# Editing a helical minibinder against a Campylobacter metal-transporting ATPase

A loop isoleucine, next to a phenylalanine, was the most distinctive residue of this site. The target was a cadmium, zinc and cobalt-transporting ATPase from Campylobacter, possibly just one domain of it, and the binder had 74 residues. All structures and binding effects here came from computation, not measurement.

Target: MCKKFTLKNLECANCASKMEEQISKINGVQSVSINFITTKMKLNYDENMEDEILNRCQSIISKIEPNTIMEIL

Starting binder: GRLEAIIKILEGMSIEELREFLIEIAKEFVEFAGSEEELRKVKKAARKLIEEVKKRRNKREIIEIFVDFYREVN

Predicted structure:
């Protein structure tokens, strides 16, 4: 499964790198990219684990930068 | 702010790295356009950006062209 998002209010390049690194470690995530300049996130993952993975992504992002909001495209 | 952080990142690149990077950034804005209206606007702006970054020889000019692009599509 491939989904694309905008990370609204993404303000810190180091934070984007941390988010990318931590999300890549989620069980069922095949690949992730977060581009600080475009604020776009691309996520490839096992669709059978979708709810778990997306909830973990939101949790990771909020923990690193609380004002950053993951919006589906 | 955010634009200032972006400019610092771009300033840290060689001119050849900057050209390649900005072309990739323009393509990503197009890939992630969310509506037909946004896609048309972003494609037009991206085509212009790619054209300009390829022919300019001054890194400052290339960054200024990108800033104009960024404000237009963002």
């Amino acid at each position: 499964m491939c989904k694309k998002f905008t990370l609204k209010n993404l303000e810190c390049a180091n934070c984007a790198s941390k988010m990318e690194e931590q999300i890549s470690k989620i069980n069922g995530v095949q690949s992730v990219s977060i581009n600080f300049i475009t604020t776009k996130m691309k996520l490839n993952y096992d669709e059978n684990m979708e709810d778990e993975i997306l909830n973990r992504c939101q949790s990771i992002i909020s923990k690193i930068e609380p004002n950053t909001i993951m919006e589906i495209l | 702010g955010r634009l200032e952080a972006i400019i610092k990142i771009l300033e840290g690149m060689s001119i050849e790295e900057l050209r390649e990077f900005l072309i990739e950034i323009a393509k990503e804005f197009v890939e992630f356009a969310g509506s037909e209206e946004e896609l048309r606007k972003v494609k037009k702006a991206a085509r212009k950006l790619i054209e300009e970054v390829k022919k300019r020889r001054n890194k400052r000019e290339i960054i200024e062209i990108f800033v104009d692009f960024y404000r237009e599509v963002n």

That isoleucine, target Ile37, was surrounded by binder helices 1, 2 and 4. Helix 1 also covered target Phe36, while helix 2 ran past Asn35 and Thr38 to a patch of strand lysines. Each variant was compared with the parent, meaning the best design so far. All edits were in the binder.

## The loops and the lysine patch

R2P/F32L changed opposite ends of the interface. Binder Arg2 had hydrogen-bonded to the backbone of target Leu10, Phe36 and Ile37, while Phe32 lay against target Lys4, Lys40, Met41, Lys42 and Leu73. Relative to the parent, the pair seemed to strongly disfavor the modelled complex. No reliable pose emerged. Proline cannot donate those bonds, and leucine probably covered less of the patch.

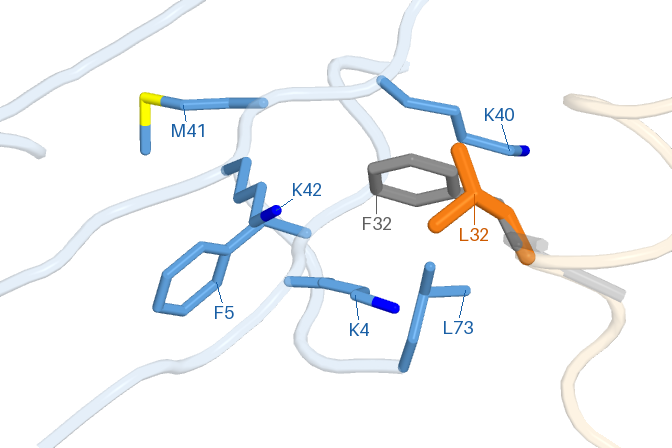
F32L near target Lys4, Lys40, Lys42 and Leu73, with the old side chain gray, the new one orange and target residues blue. These views use one predicted model apiece and draw its polar contacts as dashes; the text goes by what most predictions agree on, which may be fewer bonds.

In L10E/F29I, binder Leu10 had grazed target Ile37 and Phe29 had rested on target Thr38. The predicted takeaway was that binding deteriorated sharply. The binder's placement became uncertain, perhaps because a charge sat near a hydrophobic contact or isoleucine could not replace the ring.

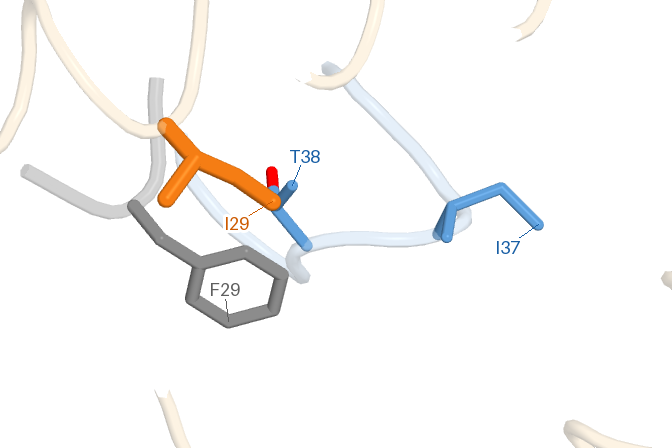
F29I beside target Ile37 and Thr38.

L10S/F21M replaced two neighbors of target Ile37, the marginal Leu10 and the more closely packed Phe21. For this mutant, computed binding was greatly diminished. No dependable pose was found, though both edits could have loosened the helices around Ile37.

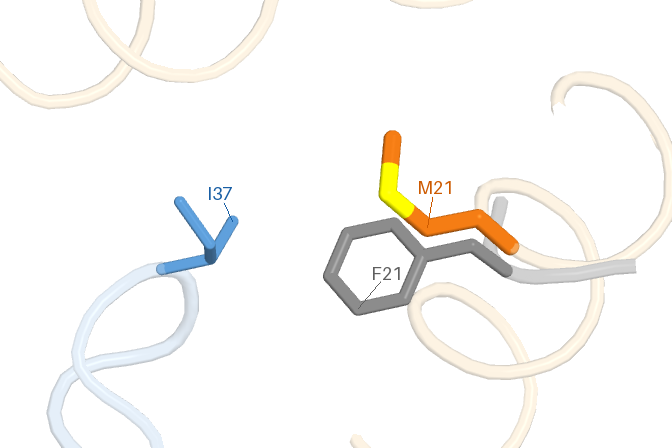
F21M beside target Ile37.

R2L/F32W swapped the binder's backbone-binding arginine and its ring on the lysine patch. As a result, predicted affinity decreased steeply, and the docking was unresolved. Leucine has no side-chain donor, and tryptophan may have been too bulky.

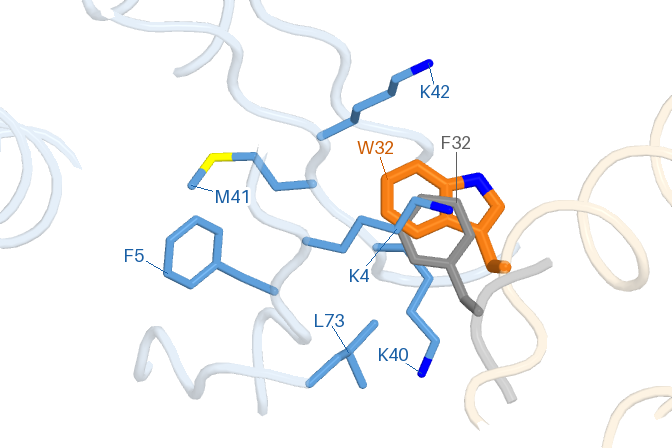
F32W near target Lys4, Lys40, Lys42 and Leu73.

L10Y/E28D altered binder Leu10, at the fringe of target Ile37, and Glu28, which hydrogen-bonded to target Asn35 and Thr38. With these edits, engagement was expected to be impaired. There was no trustworthy pose to inspect, but aspartate's shorter reach and tyrosine's bulk were both plausible causes.

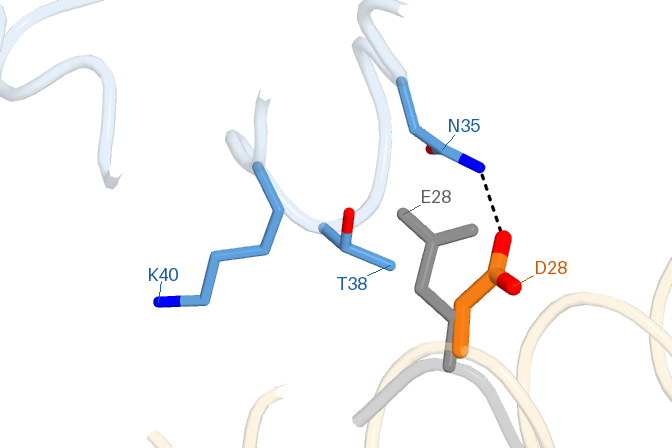
E28D near target Asn35, Thr38 and Lys40.

A5I/F32T changed binder Ala5, against target Phe36, and Phe32, on the lysine patch. The pair appeared to disfavor the computed complex. Ile5 still touched Phe36, now joined by binder Ile6, but Thr32 reached only target Lys40 and Leu73. Lysine stems offer a ring a broad nonpolar surface, which threonine was probably too small to cover.

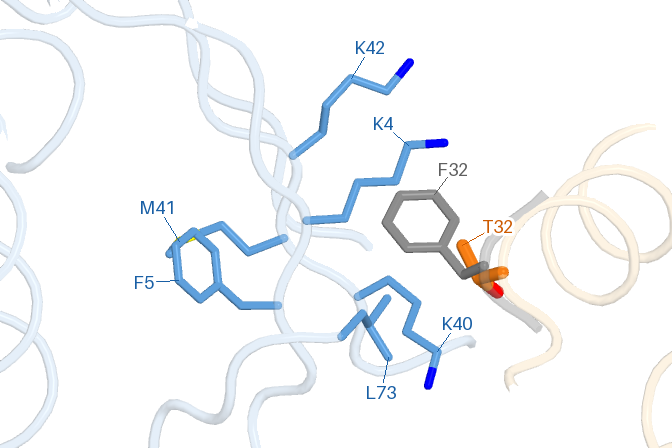
F32T near target Lys4, Lys40, Lys42 and Leu73.

R2M/I6Y replaced binder Arg2, bonded to the target's loop backbone, and Ile6, packed against target Ile37. The takeaway was a large deterioration in predicted binding, with no settled pose. Methionine lacks arginine's donors, and tyrosine may have crowded Ile37.

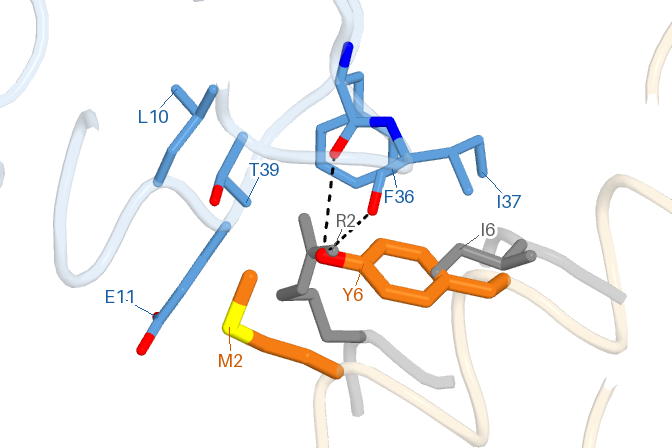
R2M/I6Y near target Leu10, Glu11, Phe36 and Ile37.

## Helix 2 along Asn35 and Thr38

In I25T/E28D, binder Ile25 had packed on target Ile37 and Thr38, and Glu28 had bonded to Asn35 and Thr38. This mutant's modelled binding was diminished. Thr25 kept Ile37, both new residues hydrogen-bonded to Asn35, and Asp28 formed a salt bridge with target Lys42. Binder Ile6, Ile9 and Phe29 also gained packing. Neither edited residue held Thr38, however, which may have outweighed those gains.

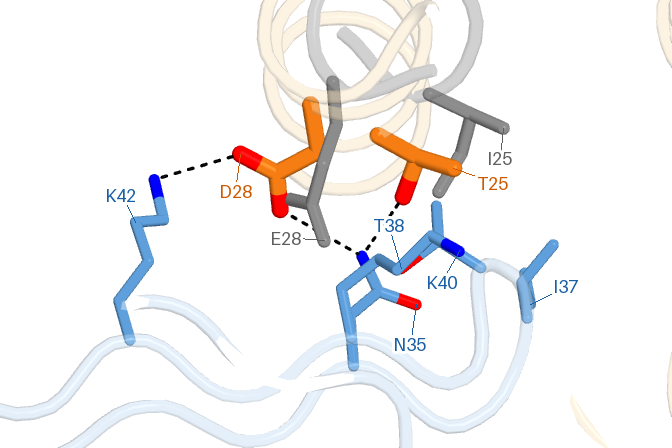
I25T/E28D near target Asn35, Ile37, Thr38 and Lys42.

I25V/F29M changed two binder residues resting on target Thr38, with Ile25 also touching Ile37. Predicted affinity fell as a result. No pose was convincing, though a shorter branch and a flexible chain might have made a poorer surface for the loop.

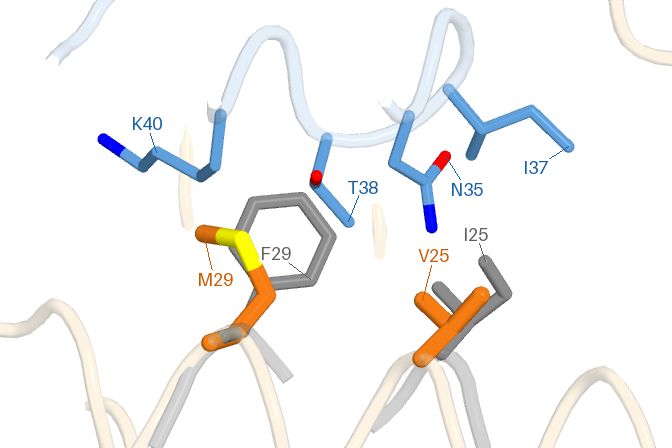
I25V/F29M near target Asn35, Ile37 and Thr38.

E28I/E31P removed binder Glu28, the partner of target Asn35 and Thr38, and Glu31, which formed salt bridges with target Lys4 and Lys42. Engagement was predicted to be severely impaired, and the binder found no clear position. Both carboxylates were gone, and proline probably distorted helix 2.

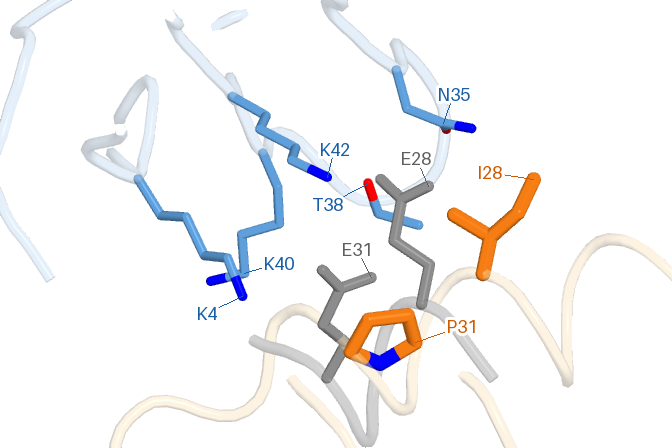
E28I/E31P near target Lys4, Asn35, Thr38 and Lys42.

## Helix 1 and positions outside the contact surface

R2K/I9M exchanged binder Arg2, at the loop backbone, and Ile9, on target Phe36. Relative to the parent, this seemed to favor the modelled complex, and it became the new parent. Lys2 kept hydrogen bonds to the backbone of target Leu10 and Phe36, though not Ile37. Met9 stayed on Phe36, and binder Tyr70 gained contact with Ile37. Lysine preserved a charged donor and flexible methionine may have fitted better, but their contributions could not be separated.

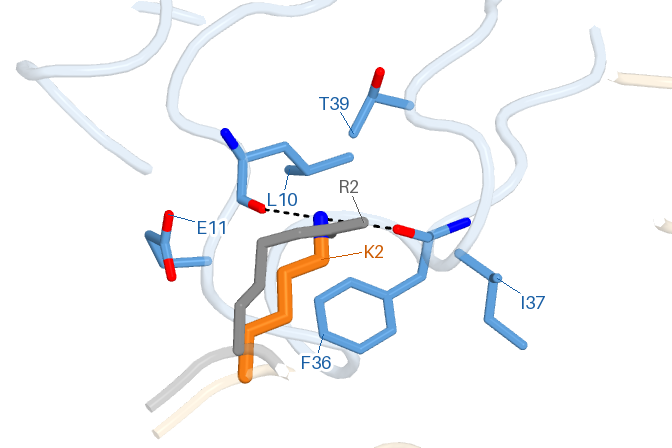
R2K near target Leu10, Glu11, Phe36 and Ile37.

K44R/A46V edited helix 3 residues that had no lasting target contact. Here, computed binding deteriorated. Neither replacement engaged the target, and binder Tyr70 even gained a hydrogen bond to the Ile37 backbone, so the contacts did not explain the loss.

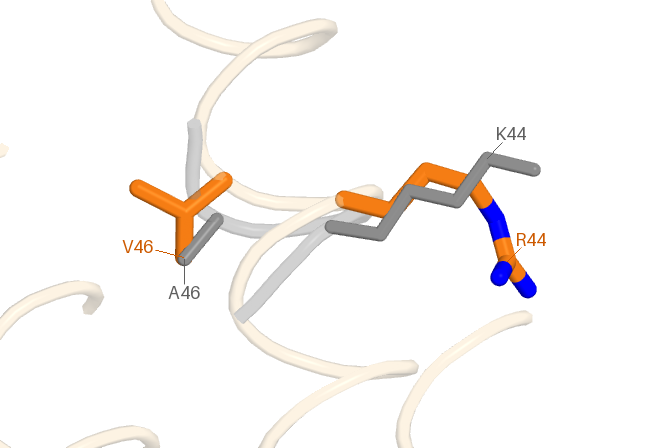
K44R/A46V, with no target residue close enough to draw.

K2E/F29W changed binder Lys2, bonded to the loop backbone, and Phe29, on target Thr38. The mutant's predicted binding was drastically diminished, leaving no credible pose. Glutamate would put a negative charge near backbone carbonyls and target Glu11, and tryptophan may not have fitted.

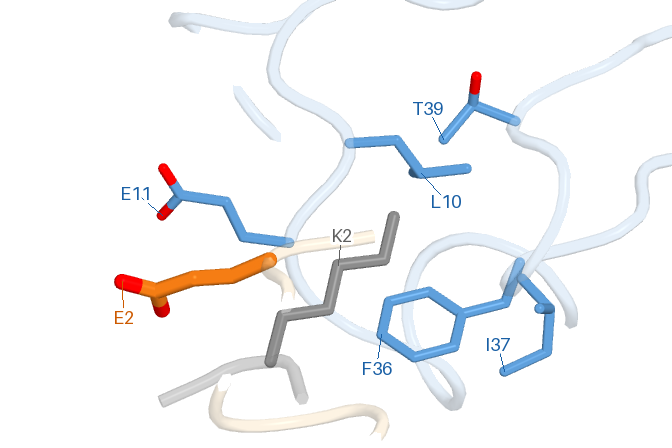
K2E near target Leu10, Glu11, Phe36 and Ile37.

E28D/K43A shortened binder Glu28, bonded to target Asn35 and Thr38, and Lys43, which had no regular partner on the target. Modelled affinity decreased as a result. Asp28 kept the Asn35 bond but lost Thr38, while Ala43 stayed out of contact. The missing methylene was the likelier cause, although an indirect effect of K43A remained possible.

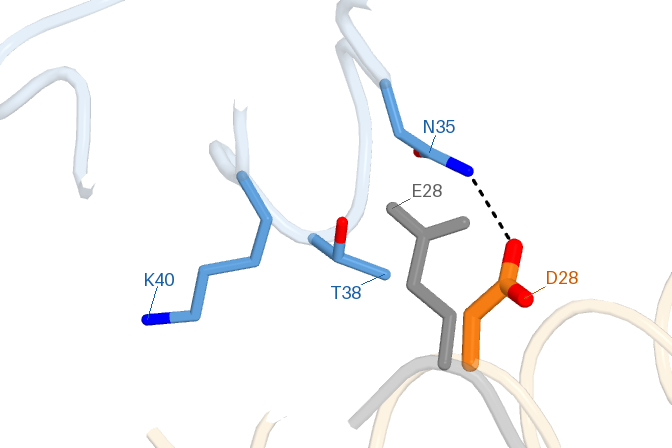
E28D near target Asn35, Thr38 and Lys40.

## The rim around Ile37

E4R/I25T paired an edit at binder Glu4, which made no steady target contact, with one at Ile25, on target Ile37 and Thr38. Engagement was predicted to be greatly enhanced, and this variant became the parent. Arg4 made no steady contact either. Thr25 kept Ile37 and hydrogen-bonded to target Asn35, while binder Glu28 gave up its own Asn35 bond. Binder Met9 gained target Ala13 and Ile37, and Phe21 gained Asn35.

Threonine's methyl and hydroxyl plausibly suited this border between nonpolar and polar surface. Unlike in I25T/E28D, the longer Glu28 was still there to hold Thr38. The parent had also changed, however, and E4R may have contributed.

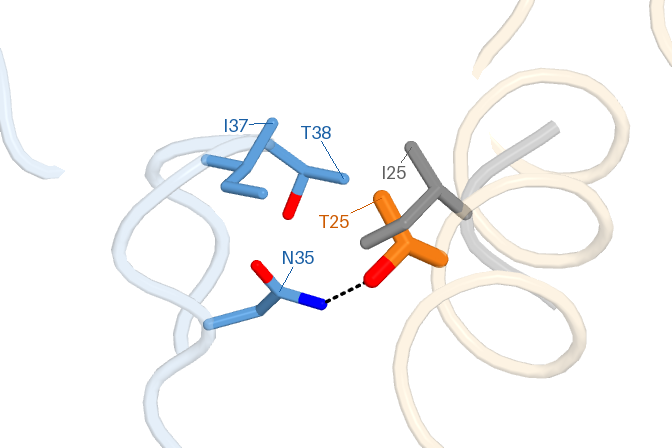
I25T near target Asn35, Ile37 and Thr38.

E16D/F21Q changed binder Glu16, outside the interface, and Phe21, against target Asn35 and Ile37. The pair seemed to leave the predicted complex about as favorable as before, and the parent was kept. Asp16 stayed out of contact, Gln21 only brushed those target residues, and binder Lys2 lost packing on target Leu10 and Glu11. The ring was apparently dispensable here, suggesting that the earlier L10S/F21M loss owed something to L10S or to the different parent.

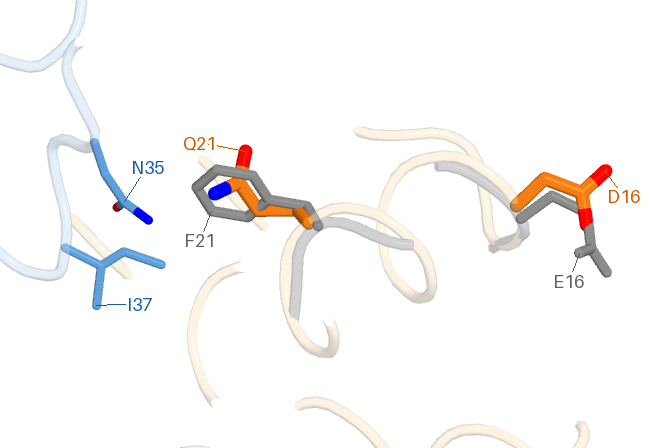
E16D/F21Q, with target Asn35 and Ile37 drawn.

In E28D/V53E, binder Glu28 had hydrogen-bonded to target Thr38 and packed against it, Asn35 and Lys42, while Val53 had no stable target contact. The predicted takeaway was that binding deteriorated badly. Asp28 touched Thr38 and formed a salt bridge with Lys42, but lost the hydrogen bond. Shorter reach was again a likely factor, and Glu53, still away from the target, may have disturbed the binder's fold.

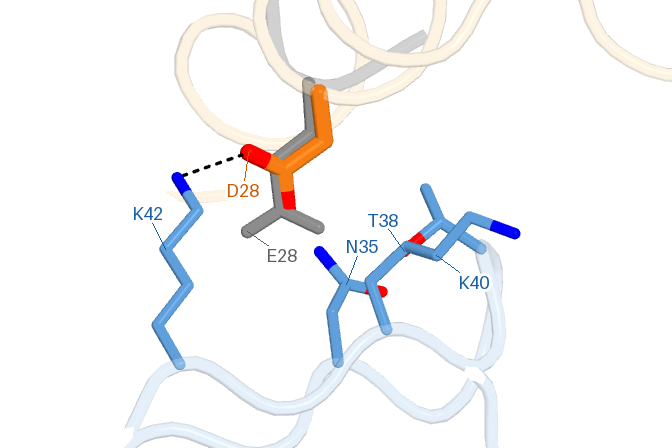
E28D near target Asn35, Thr38, Lys40 and Lys42.

## What this target wants from a binder

The best design carried R2K/E4R/I9M/I25T. It had a confidently modelled interface and was predicted to bind far better than the start.

Final binder: GKLRAIIKMLEGMSIEELREFLIETAKEFVEFAGSEEELRKVKKAARKLIEEVKKRRNKREIIEIFVDFYREVN

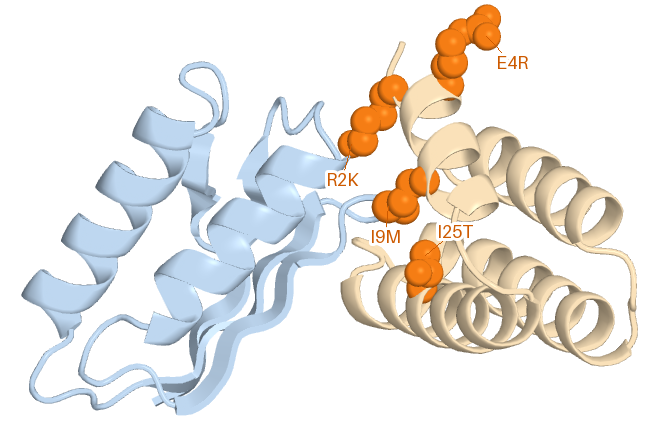
The final complex, with the target pale blue, the binder pale orange and side chains that differ from the start as orange spheres.

The predictions favored a mostly hydrophobic cradle for target Phe36 and Ile37, built from binder Ala5, Ile6, Met9, Phe29, Phe66 and Tyr70, with position 21 more forgiving. Around it, they favored a positively charged donor at position 2 for the loop backbone, and threonine at 25 for Asn35 alongside a full-length glutamate at 28 for Thr38. At the lysine patch, the best design kept Glu31 for the charges and Phe32 for the nonpolar stems.

Since edits came in pairs, individual preferences remained inferences. The predictions argued against nonpolar or acidic residues at binder position 2, aspartate at 28, proline in the contact helices, and replacing Leu10, Phe29 or Phe32 with any of the alternatives tried.